# Changes to a minibinder for an Actinomycetes polysaccharide deacetylase

The target is a polysaccharide deacetylase from Actinomycetes.

Target sequence: MVDHGPRTGDRVALTFDADMTDGMLANLRAGRVRSYANLRILDLLEREQVPATFFLTGKWVQRYPDVTRRIAGNPRFELANHTYGHAAFTADCYDLPRLPVDELAADVAKTFEVIEPYGGRQTRYFRFPGLCHDAAALDALAPLGVTVVDGDVVSGDPFAKAWKPLVRAVLDHVRPGSVVIMHVTEANAAMTDEALPHILAGLRERGLTPAPLSEVLAKG

Starting binder sequence: MLTKEQIENIDQPNPDIVRRNFEETSKKLANEIVKYVKEGDYDKAKEVFEELSDYIDMWSDFAEFLEK

The predicted pose of the binder on its target:
């Protein structure tokens, strides 16, 4: 399990979780929510040619195949694993719905199978929902050869009601080798697209350069 | 108050790290307010005060959730 790369370079990883649960799918079917994909984030990252890594739930991929193809088609974007349906596999994980830990390996493998047909820069990176893991969960994943990635910079984008505090949360704590946790899930990223230009400018001022997660985690 | 969707999609690191970062940034913003007051830039001081208020609003719902 890693939460940052070496502190000796000037690279940082911007990472975006794409979440989907059965409850969110029900909201889409009922018309209560129009979309859980913040396309404005993708528009900006593409226009500004910013490397990024996306931790995808299998259910999000299945619901947004065109968006997933768009992500996979960009040579600066990496695809990573965020479980099939955003379940927890530990006790006491922020009231997330829980599945038994003996189902974890199958859940993660199924999610890779869902992502695989899209091609692109596919990785063996995995992030637990809620960043909740214990020894049993880590042991259950060992046969899959995944790298469990947390992050050392919490953006707080699900809670942001304005873009400035989101920028401050990132820039006050970002360092060489940092892994920044953000979201592309619209409900958790309402201000993220507005914040991103300012985050990028602040990184530049600090001499830090966005890079694919694989490059940030690589030994120098 | 956190929404059901926010709760279902929480991807946060160690709560102690979040609390520490919340306190650290709040202190930095407070010090900036004092700095601009000393420099006589009262418009900028007020602007930073509003930023601090928004920053507290961003984290307060999550901080209350963690206390439950």
């Amino acid at each position: 399990m890693v939460d940052h790369g070496p502190r000796t370079g000037d690279r940082v990883a911007l990472t975006f979780d794409a979440d989907m649960t059965d409850g969110m799918l029900a909201n889409l079917r009922a018309g209560r929510v129009r979309s859980y994909a913040n396309l404005r984030i993708l528009d900006l990252l593409e226009r500004e040619q910013v490397p990024a890594t996306f931790f995808l739930t299998g259910k999000w991929v299945q619901r947004y195949p065109d968006v997933t193809r768009r992500i996979a088609g960009n040579p600066r974007f990496e695809l990573a694993n965020h479980t099939y349906g955003h379940a927890a596999f530990t006790a006491d994980c922020y009231d997330l719905p829980r599945l038994p830990v003996d189902e974890l390996a199958a859940d993660v493998a199924k999610t890779f199978e869902v992502i695989e047909p899209y091609g692109g820069r596919q990785t063996r990176y995995f992030r637990f929902p809620g960043l909740c893991h214990d020894a049993a969960a880590l042991d259950a994943l060992a046969p899959l050869g995944v790298t469990v990635v947390d992050g050392d910079v919490v953006s707080g984008d699900p809670f942001a009601k304005a873009w400035k505090p989101l920028v401050r949360a990132v820039l006050d704590h970002v360092r060489p080798g940092s892994v920044v946790i953000m979201h592309v899930t619209e409900a958790n990223a309402a201000m993220t697209d507005e914040a991103l230009p300012h985050i990028l400018a602040g990184l530049r001022e600090r001499g830090l350069t966005p890079a694919p997660l694989s490059e940030v985690l690589a030994k120098g | 108050m956190l929404t059901k969707e926010q709760i279902e999609n929480i991807d946060q690191p160690n709560p102690d790290i979040v609390r520490r970062n919340f306190e650290e940034t709040s202190k930095k913003l407070a010090n900036e307010i004092v700095k601009y007051v000393k420099e006589g830039d009262y418009d900028k001081a007020k602007e930073v005060f509003e930023e601090l208020s928004d920053y507290i609003d961003m984290w307060s719902d999550f901080a209350e959730f963690l206390e439950k």

All structures and outcomes here come from computed predictions of the interface, not from measured affinities.

## Step 1: Tyr55Ile + Met58Tyr + Trp59Phe

In the binder's third helix, Tyr55 rests on target Pro165 and Ala169, Met58 on Phe159, Ala160, Pro165 and Leu166, and Trp59 on Gly156 and Phe159. What happens when all three are replaced?

Prediction: Predicted binding is much weaker, and the starting binder remains the working design. No reliable bound arrangement emerges. Reshaping three neighbors probably spoils their fit to this largely nonpolar patch, though none can be singled out.

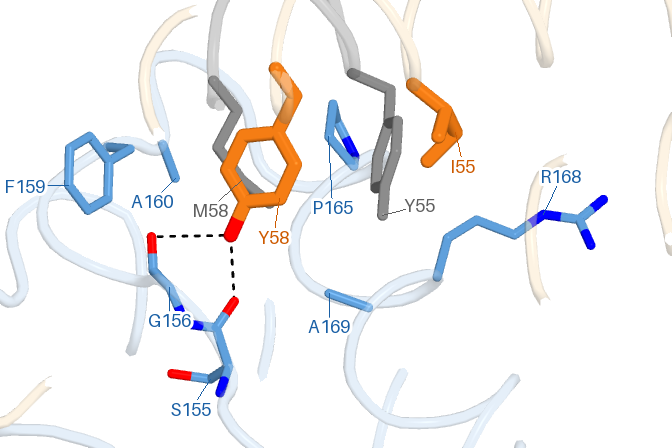
Met58Tyr and Tyr55Ile near target Phe159, Pro165 and Ala169, with old side chains gray, new ones orange and target residues blue. Only one of the repeated predictions is pictured each time, with dashes for its possible hydrogen bonds; a bond that most other predictions lack is treated as absent in the text.

## Step 2: Glu24Ala + Leu29His

On the binder's second helix, Glu24 grazes target His173 and Leu29 lies against target Arg168. How do alanine and histidine compare?

Prediction: Predicted binding is essentially unchanged, so neither is kept. Ala24 still grazes His173, and His29 adds a hydrogen bond to Arg168. However, binder Glu51 loses its salt bridge to that arginine, which may offset the gain.

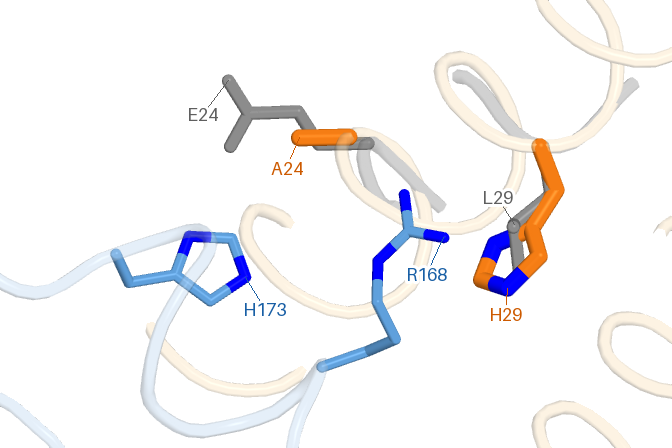
Leu29His and Glu24Ala with target Arg168 and His173.

## Step 3: Gln6Ile + Gln12Ile + Pro15Ile

Binder Gln6, in the first helix, hydrogen-bonds to the backbone of target Pro158. Gln12, in the following loop, touches target Phe159, and Pro15, in the second helix, brushes target Tyr94. What do three isoleucines do?

Prediction: The set is computed to be neutral and is dropped. None of the isoleucines holds a steady contact, suggesting that the old contacts contribute little at this stage.

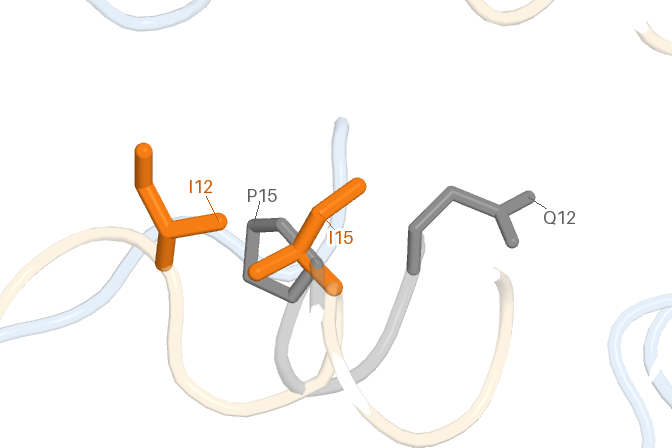
Gln12Ile and Pro15Ile, with the old binder overlaid on the new pose and no target residue close enough to draw.

## Step 4: Glu51Arg

Glu51, in the binder's third helix, forms a salt bridge with target Arg168. What follows from reversing its charge?

Prediction: The change is computed to be strongly unfavorable and is discarded. The binder has no dependable pose, plausibly because the new positive charge is repelled by target Arg168 and Lys164.

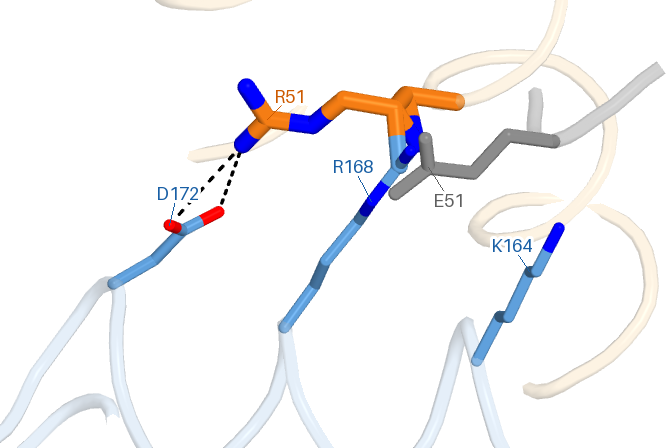
Glu51Arg with target Lys164, Arg168 and Asp172.

## Step 5: Glu51Leu + Phe62Tyr + Leu66Val

Along the binder's third helix, Glu51 pairs with target Arg168, Phe62 leans on target Phe159, and Leu66 touches target Tyr94. How does this combination fare?

Prediction: Predicted binding is stronger, and all three enter the working design. Leu51 settles against target Lys164 and Pro165, Tyr62 stays on Phe159, and Val66 has no lasting contact. The salt bridge appears dispensable, perhaps because leucine can use the hydrocarbon parts of lysine and proline without charge repulsion. The gain cannot be assigned to one change.

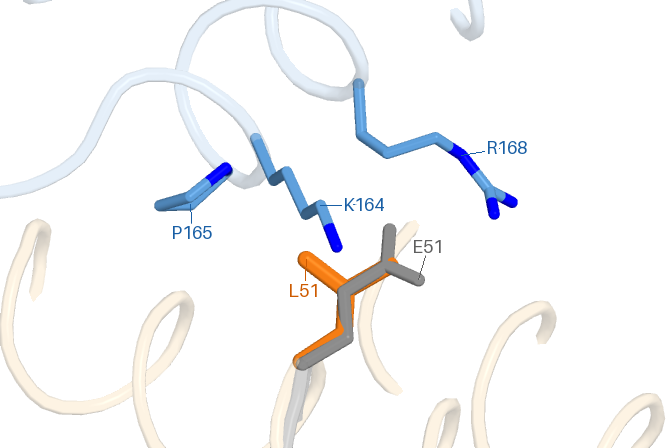
Glu51Leu with target Lys164, Pro165 and Arg168.

## Step 6: Gln12Gly

Gln12, in the binder's loop, now only skims target Tyr94, Gly130, Leu131 and Val154. What if its side chain is removed?

Prediction: Predicted binding stays about level, and the working design retains glutamine. Gly12 still skims the first three residues, so the side chain seems to add little.

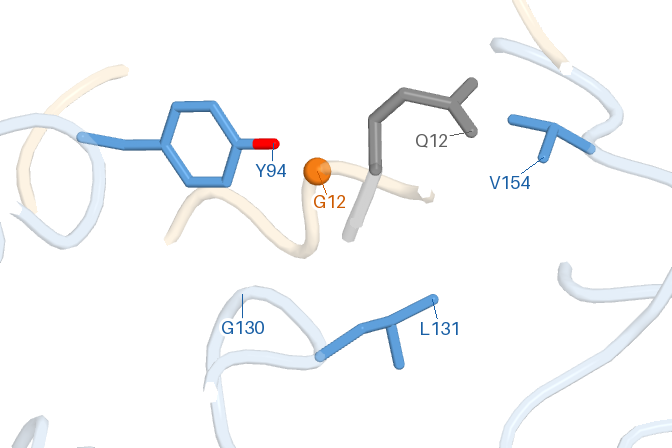
Gln12Gly with target Tyr94, Gly130, Leu131 and Val154.

## Step 7: Asn9Ser

Asn9 ends the binder's first helix and sits against target Asp19. What does the smaller serine do there?

Prediction: This change is predicted to boost binding and is carried forward. Ser9 keeps the Asp19 contact and hydrogen-bonds to target Asn188, while its backbone bonds to target His86 and Asn188. A shorter polar side chain probably lets the helix end nestle among these loops.

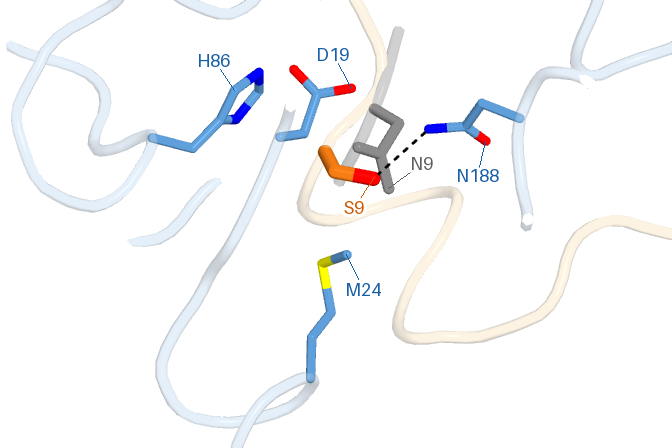
Asn9Ser with target Asp19, Met24, His86 and Asn188.

## Step 8: Gln12Gly + Pro13Leu

In the binder's loop, Gln12 now rests on target Tyr94, and Pro13 on target Leu131 and Val154. What comes of changing them together?

Prediction: The pair is computed to be favorable and joins the working design. Leu13 takes over the Tyr94 contact and also meets target Gly130, while Gly12 makes only glancing contacts. Binder Gln6 gains hydrogen bonds to target Asn188. Since Gln12Gly alone was neutral earlier, leucine's nonpolar packing is the likelier cause, though it may need the flexible glycine beside it.

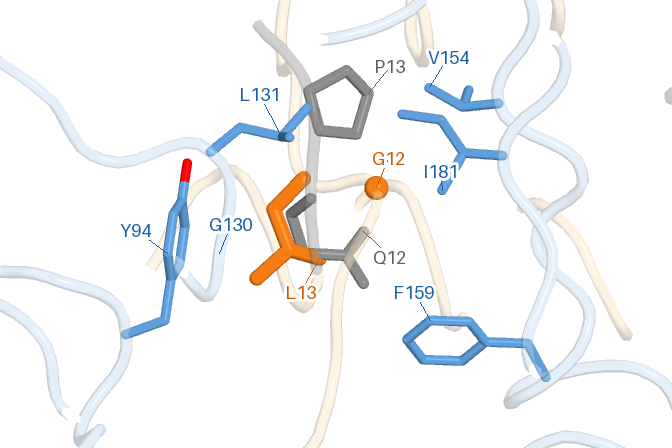
Pro13Leu and Gln12Gly with target Tyr94, Gly130, Leu131 and Val154.

## Step 9: Glu24Gln + Trp59Leu

Binder Glu24, in the second helix, now hydrogen-bonds to target His173. Trp59, in the third, covers target Val154, Ser155, Gly156 and Ala169. What is the effect of glutamine and leucine?

Prediction: Together they are predicted to diminish binding sharply, and both are dropped. Gln24 preserves the bond to His173, but Leu59 has no stable contact. Losing tryptophan's broad ring is the likelier explanation, consistent with step 1, although neither step isolates it.

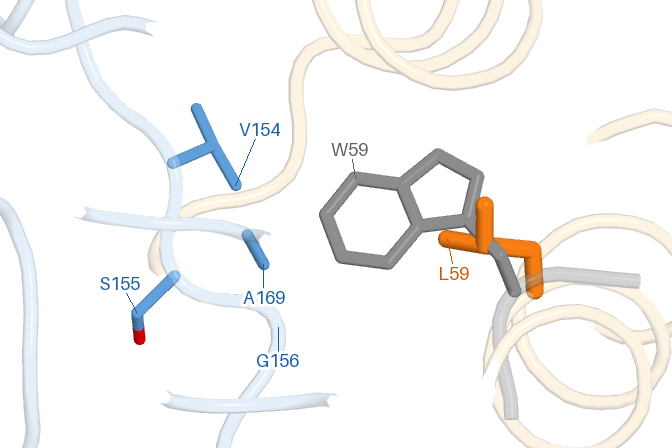
Trp59Leu with target Val154, Ser155, Gly156 and Ala169.

## Step 10: Phe65His

Late in the binder's third helix, Phe65 contacts the rings of target Tyr94 and Phe159. How does histidine compare?

Prediction: Predicted binding is weaker, so Phe65 stays. His65 only brushes target Tyr94 and Asp95. Its smaller, more polar ring is presumably less able to span the two aromatic residues.

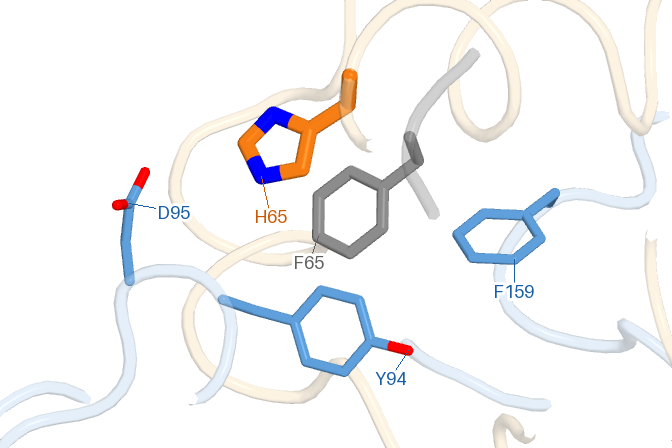
Phe65His with target Tyr94, Asp95 and Phe159.

## Step 11: Ile7Val + Glu8Ile + Thr25Val

In the binder's first helix, Ile7 grazes target Tyr94, Asp95 and Leu96, while Glu8 hydrogen-bonds to target Thr21 and, through its backbone, His86. Thr25, in the second helix, bonds to target Asp172 and His173. What do these nonpolar replacements bring?

Prediction: The trio is computed to be unfavorable and is set aside. Val7 grazes only Tyr94, Ile8 lies against Thr21 and Leu96, and Val25 against Asp172. The new packing probably fails to repay the lost hydrogen bonds, though each change's share is unknown.

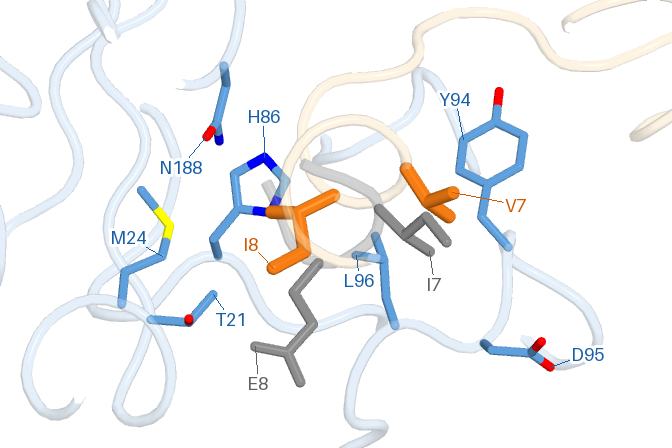
Glu8Ile and Ile7Val with target Thr21, His86, Tyr94 and Leu96.

## Step 12: Tyr62Leu

Tyr62, in the binder's third helix, spreads over target Val154, Gly156 and Phe159. What happens with leucine in its place?

Prediction: Predicted binding is far weaker, and Tyr62 remains. Leu62 reaches only Phe159, suggesting that this surface calls for the length and flat face of an aromatic ring.

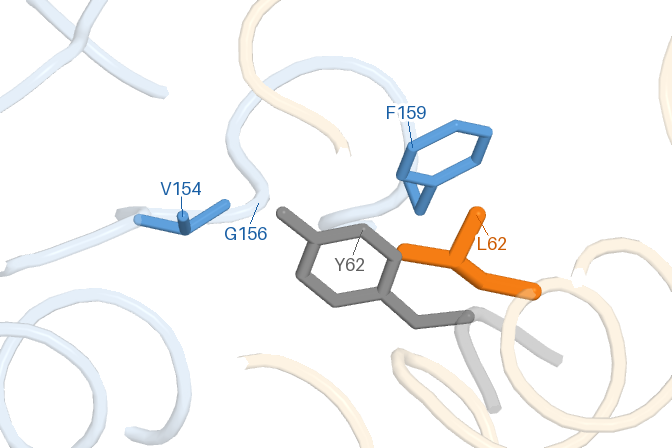
Tyr62Leu with target Val154, Gly156 and Phe159.

## Step 13: Ile7Val + Pro15Val

Binder Ile7, in the first helix, lightly touches target Tyr94, Asp95 and Leu96, and Pro15, early in the second, brushes Tyr94. How do two valines fare?

Prediction: They are predicted to diminish binding greatly and are not adopted. Val7 contacts Asp95, and Val15 still brushes Tyr94. Binder Glu5 loses hydrogen bonds to target Asn27 and Tyr36, hinting at a shifted first helix, but the contacts at the changed positions do not explain so large an effect.

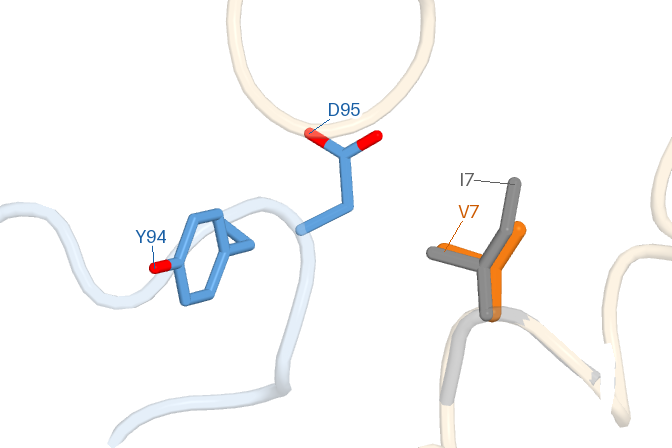
Ile7Val with target Tyr94 and Asp95.

## Step 14: Glu8Lys + Ile17Val

Glu8, in the binder's first helix, bonds to target Thr21 and His86. Ile17, in the second, sits on target Asp152 and Val154. What follows from reversing one charge and shortening the other side chain?

Prediction: The pair is computed to be highly unfavorable, leaving the working design as it is. Lys8 has no steady partner, and Val17 only grazes Asp152. As in step 11, the hydrogen bonds at position 8 disappear, though reduced packing at 17 may also matter.

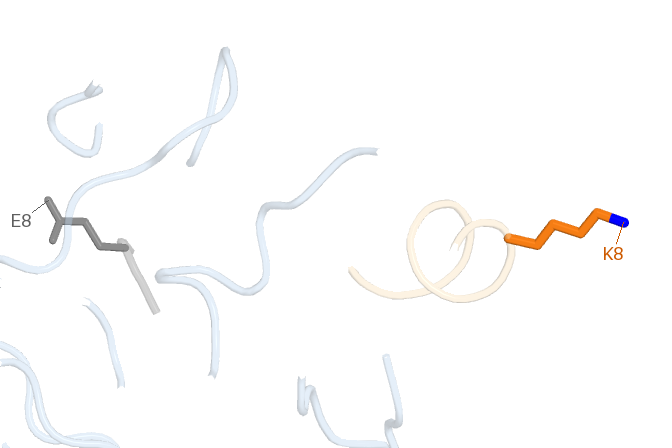
Glu8Lys, with the old binder overlaid on the new pose and no target residue close enough to draw.

## Step 15: Met58Tyr + Tyr62Phe

On the binder's third helix, Met58 contacts target Gly156, Phe159, Ala160, Pro165 and Leu166, while Tyr62 covers Val154, Gly156 and Phe159. What do the new rings do?

Prediction: Predicted binding is about the same, and neither change is kept. Tyr58 retains methionine's contacts, adding target Ala169 and a hydrogen bond to the backbone of target Ser155. Phe62 matches tyrosine's contacts, so the ring seems to matter more than the hydroxyl. Tolerance of Tyr58 here also points toward position 55 or 59 as the trouble in step 1.

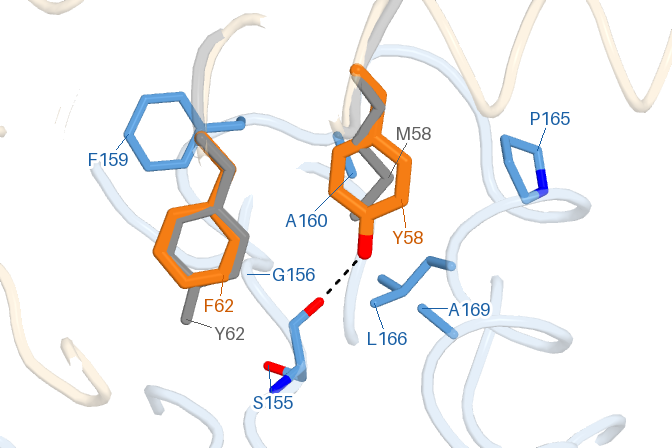
Met58Tyr and Tyr62Phe with target Ser155, Gly156, Phe159 and Pro165.

## Step 16: Leu13Lys

Leu13, in the binder's loop, lies against target Tyr94 and Gly130. What does a charged side chain do here?

Prediction: Predicted binding is much weaker, so Leu13 stays. Lys13 contacts target Leu131 instead, and binder Gln6 loses hydrogen bonds to target Ala187 and Asn188. This spot accommodates proline and leucine, so it probably prefers nonpolar side chains.

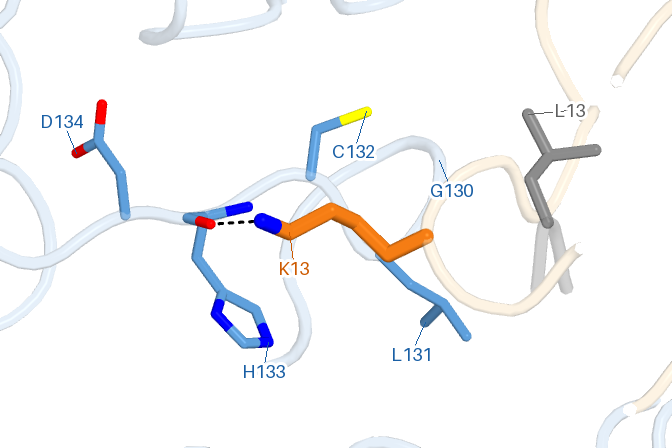
Leu13Lys, with the old binder overlaid on the new pose, beside target Gly130, Leu131 and Cys132.

## The final design

The best design is the one from step 8, carrying Asn9Ser + Gln12Gly + Pro13Leu + Glu51Leu + Phe62Tyr + Leu66Val. Its predicted binding is far stronger than the starting binder's, and its interface is modelled with confidence.

Final binder sequence: MLTKEQIESIDGLNPDIVRRNFEETSKKLANEIVKYVKEGDYDKAKEVFELLSDYIDMWSDYAEFVEK

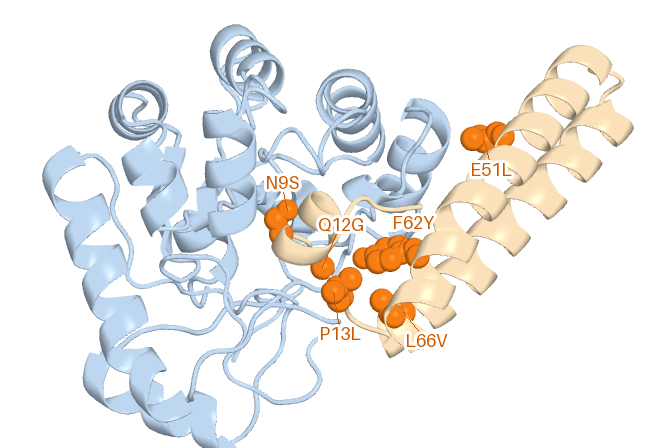
The final complex, with the target pale blue, the binder pale orange and side chains that differ from the start as orange spheres.

## What does this target want from a binder?

The predictions favor large nonpolar side chains on the binder's third helix, covering the target from Val154 to Ala169. That means methionine or tyrosine at 58, probably tryptophan at 59, an aromatic ring at 62, and phenylalanine at 65. Leucine suits binder position 13, against target Tyr94, and appears to suit 51, beside target Lys164 and Pro165.

Around the first helix, they favor hydrogen bonding: serine at 9 for target Asn188, and probably glutamate at 8 for target Thr21. Binder Asp11 bonds to target His82 and His86, and Glu32 and Asp61 pair with target Arg168 and Lys161, but these positions remain untested.

The predictions argue against positive charge at binder positions 13 and 51, leucine at 62 and histidine at 65. Less certainly, they disfavor shrinking Ile7 or Trp59 and replacing Glu8.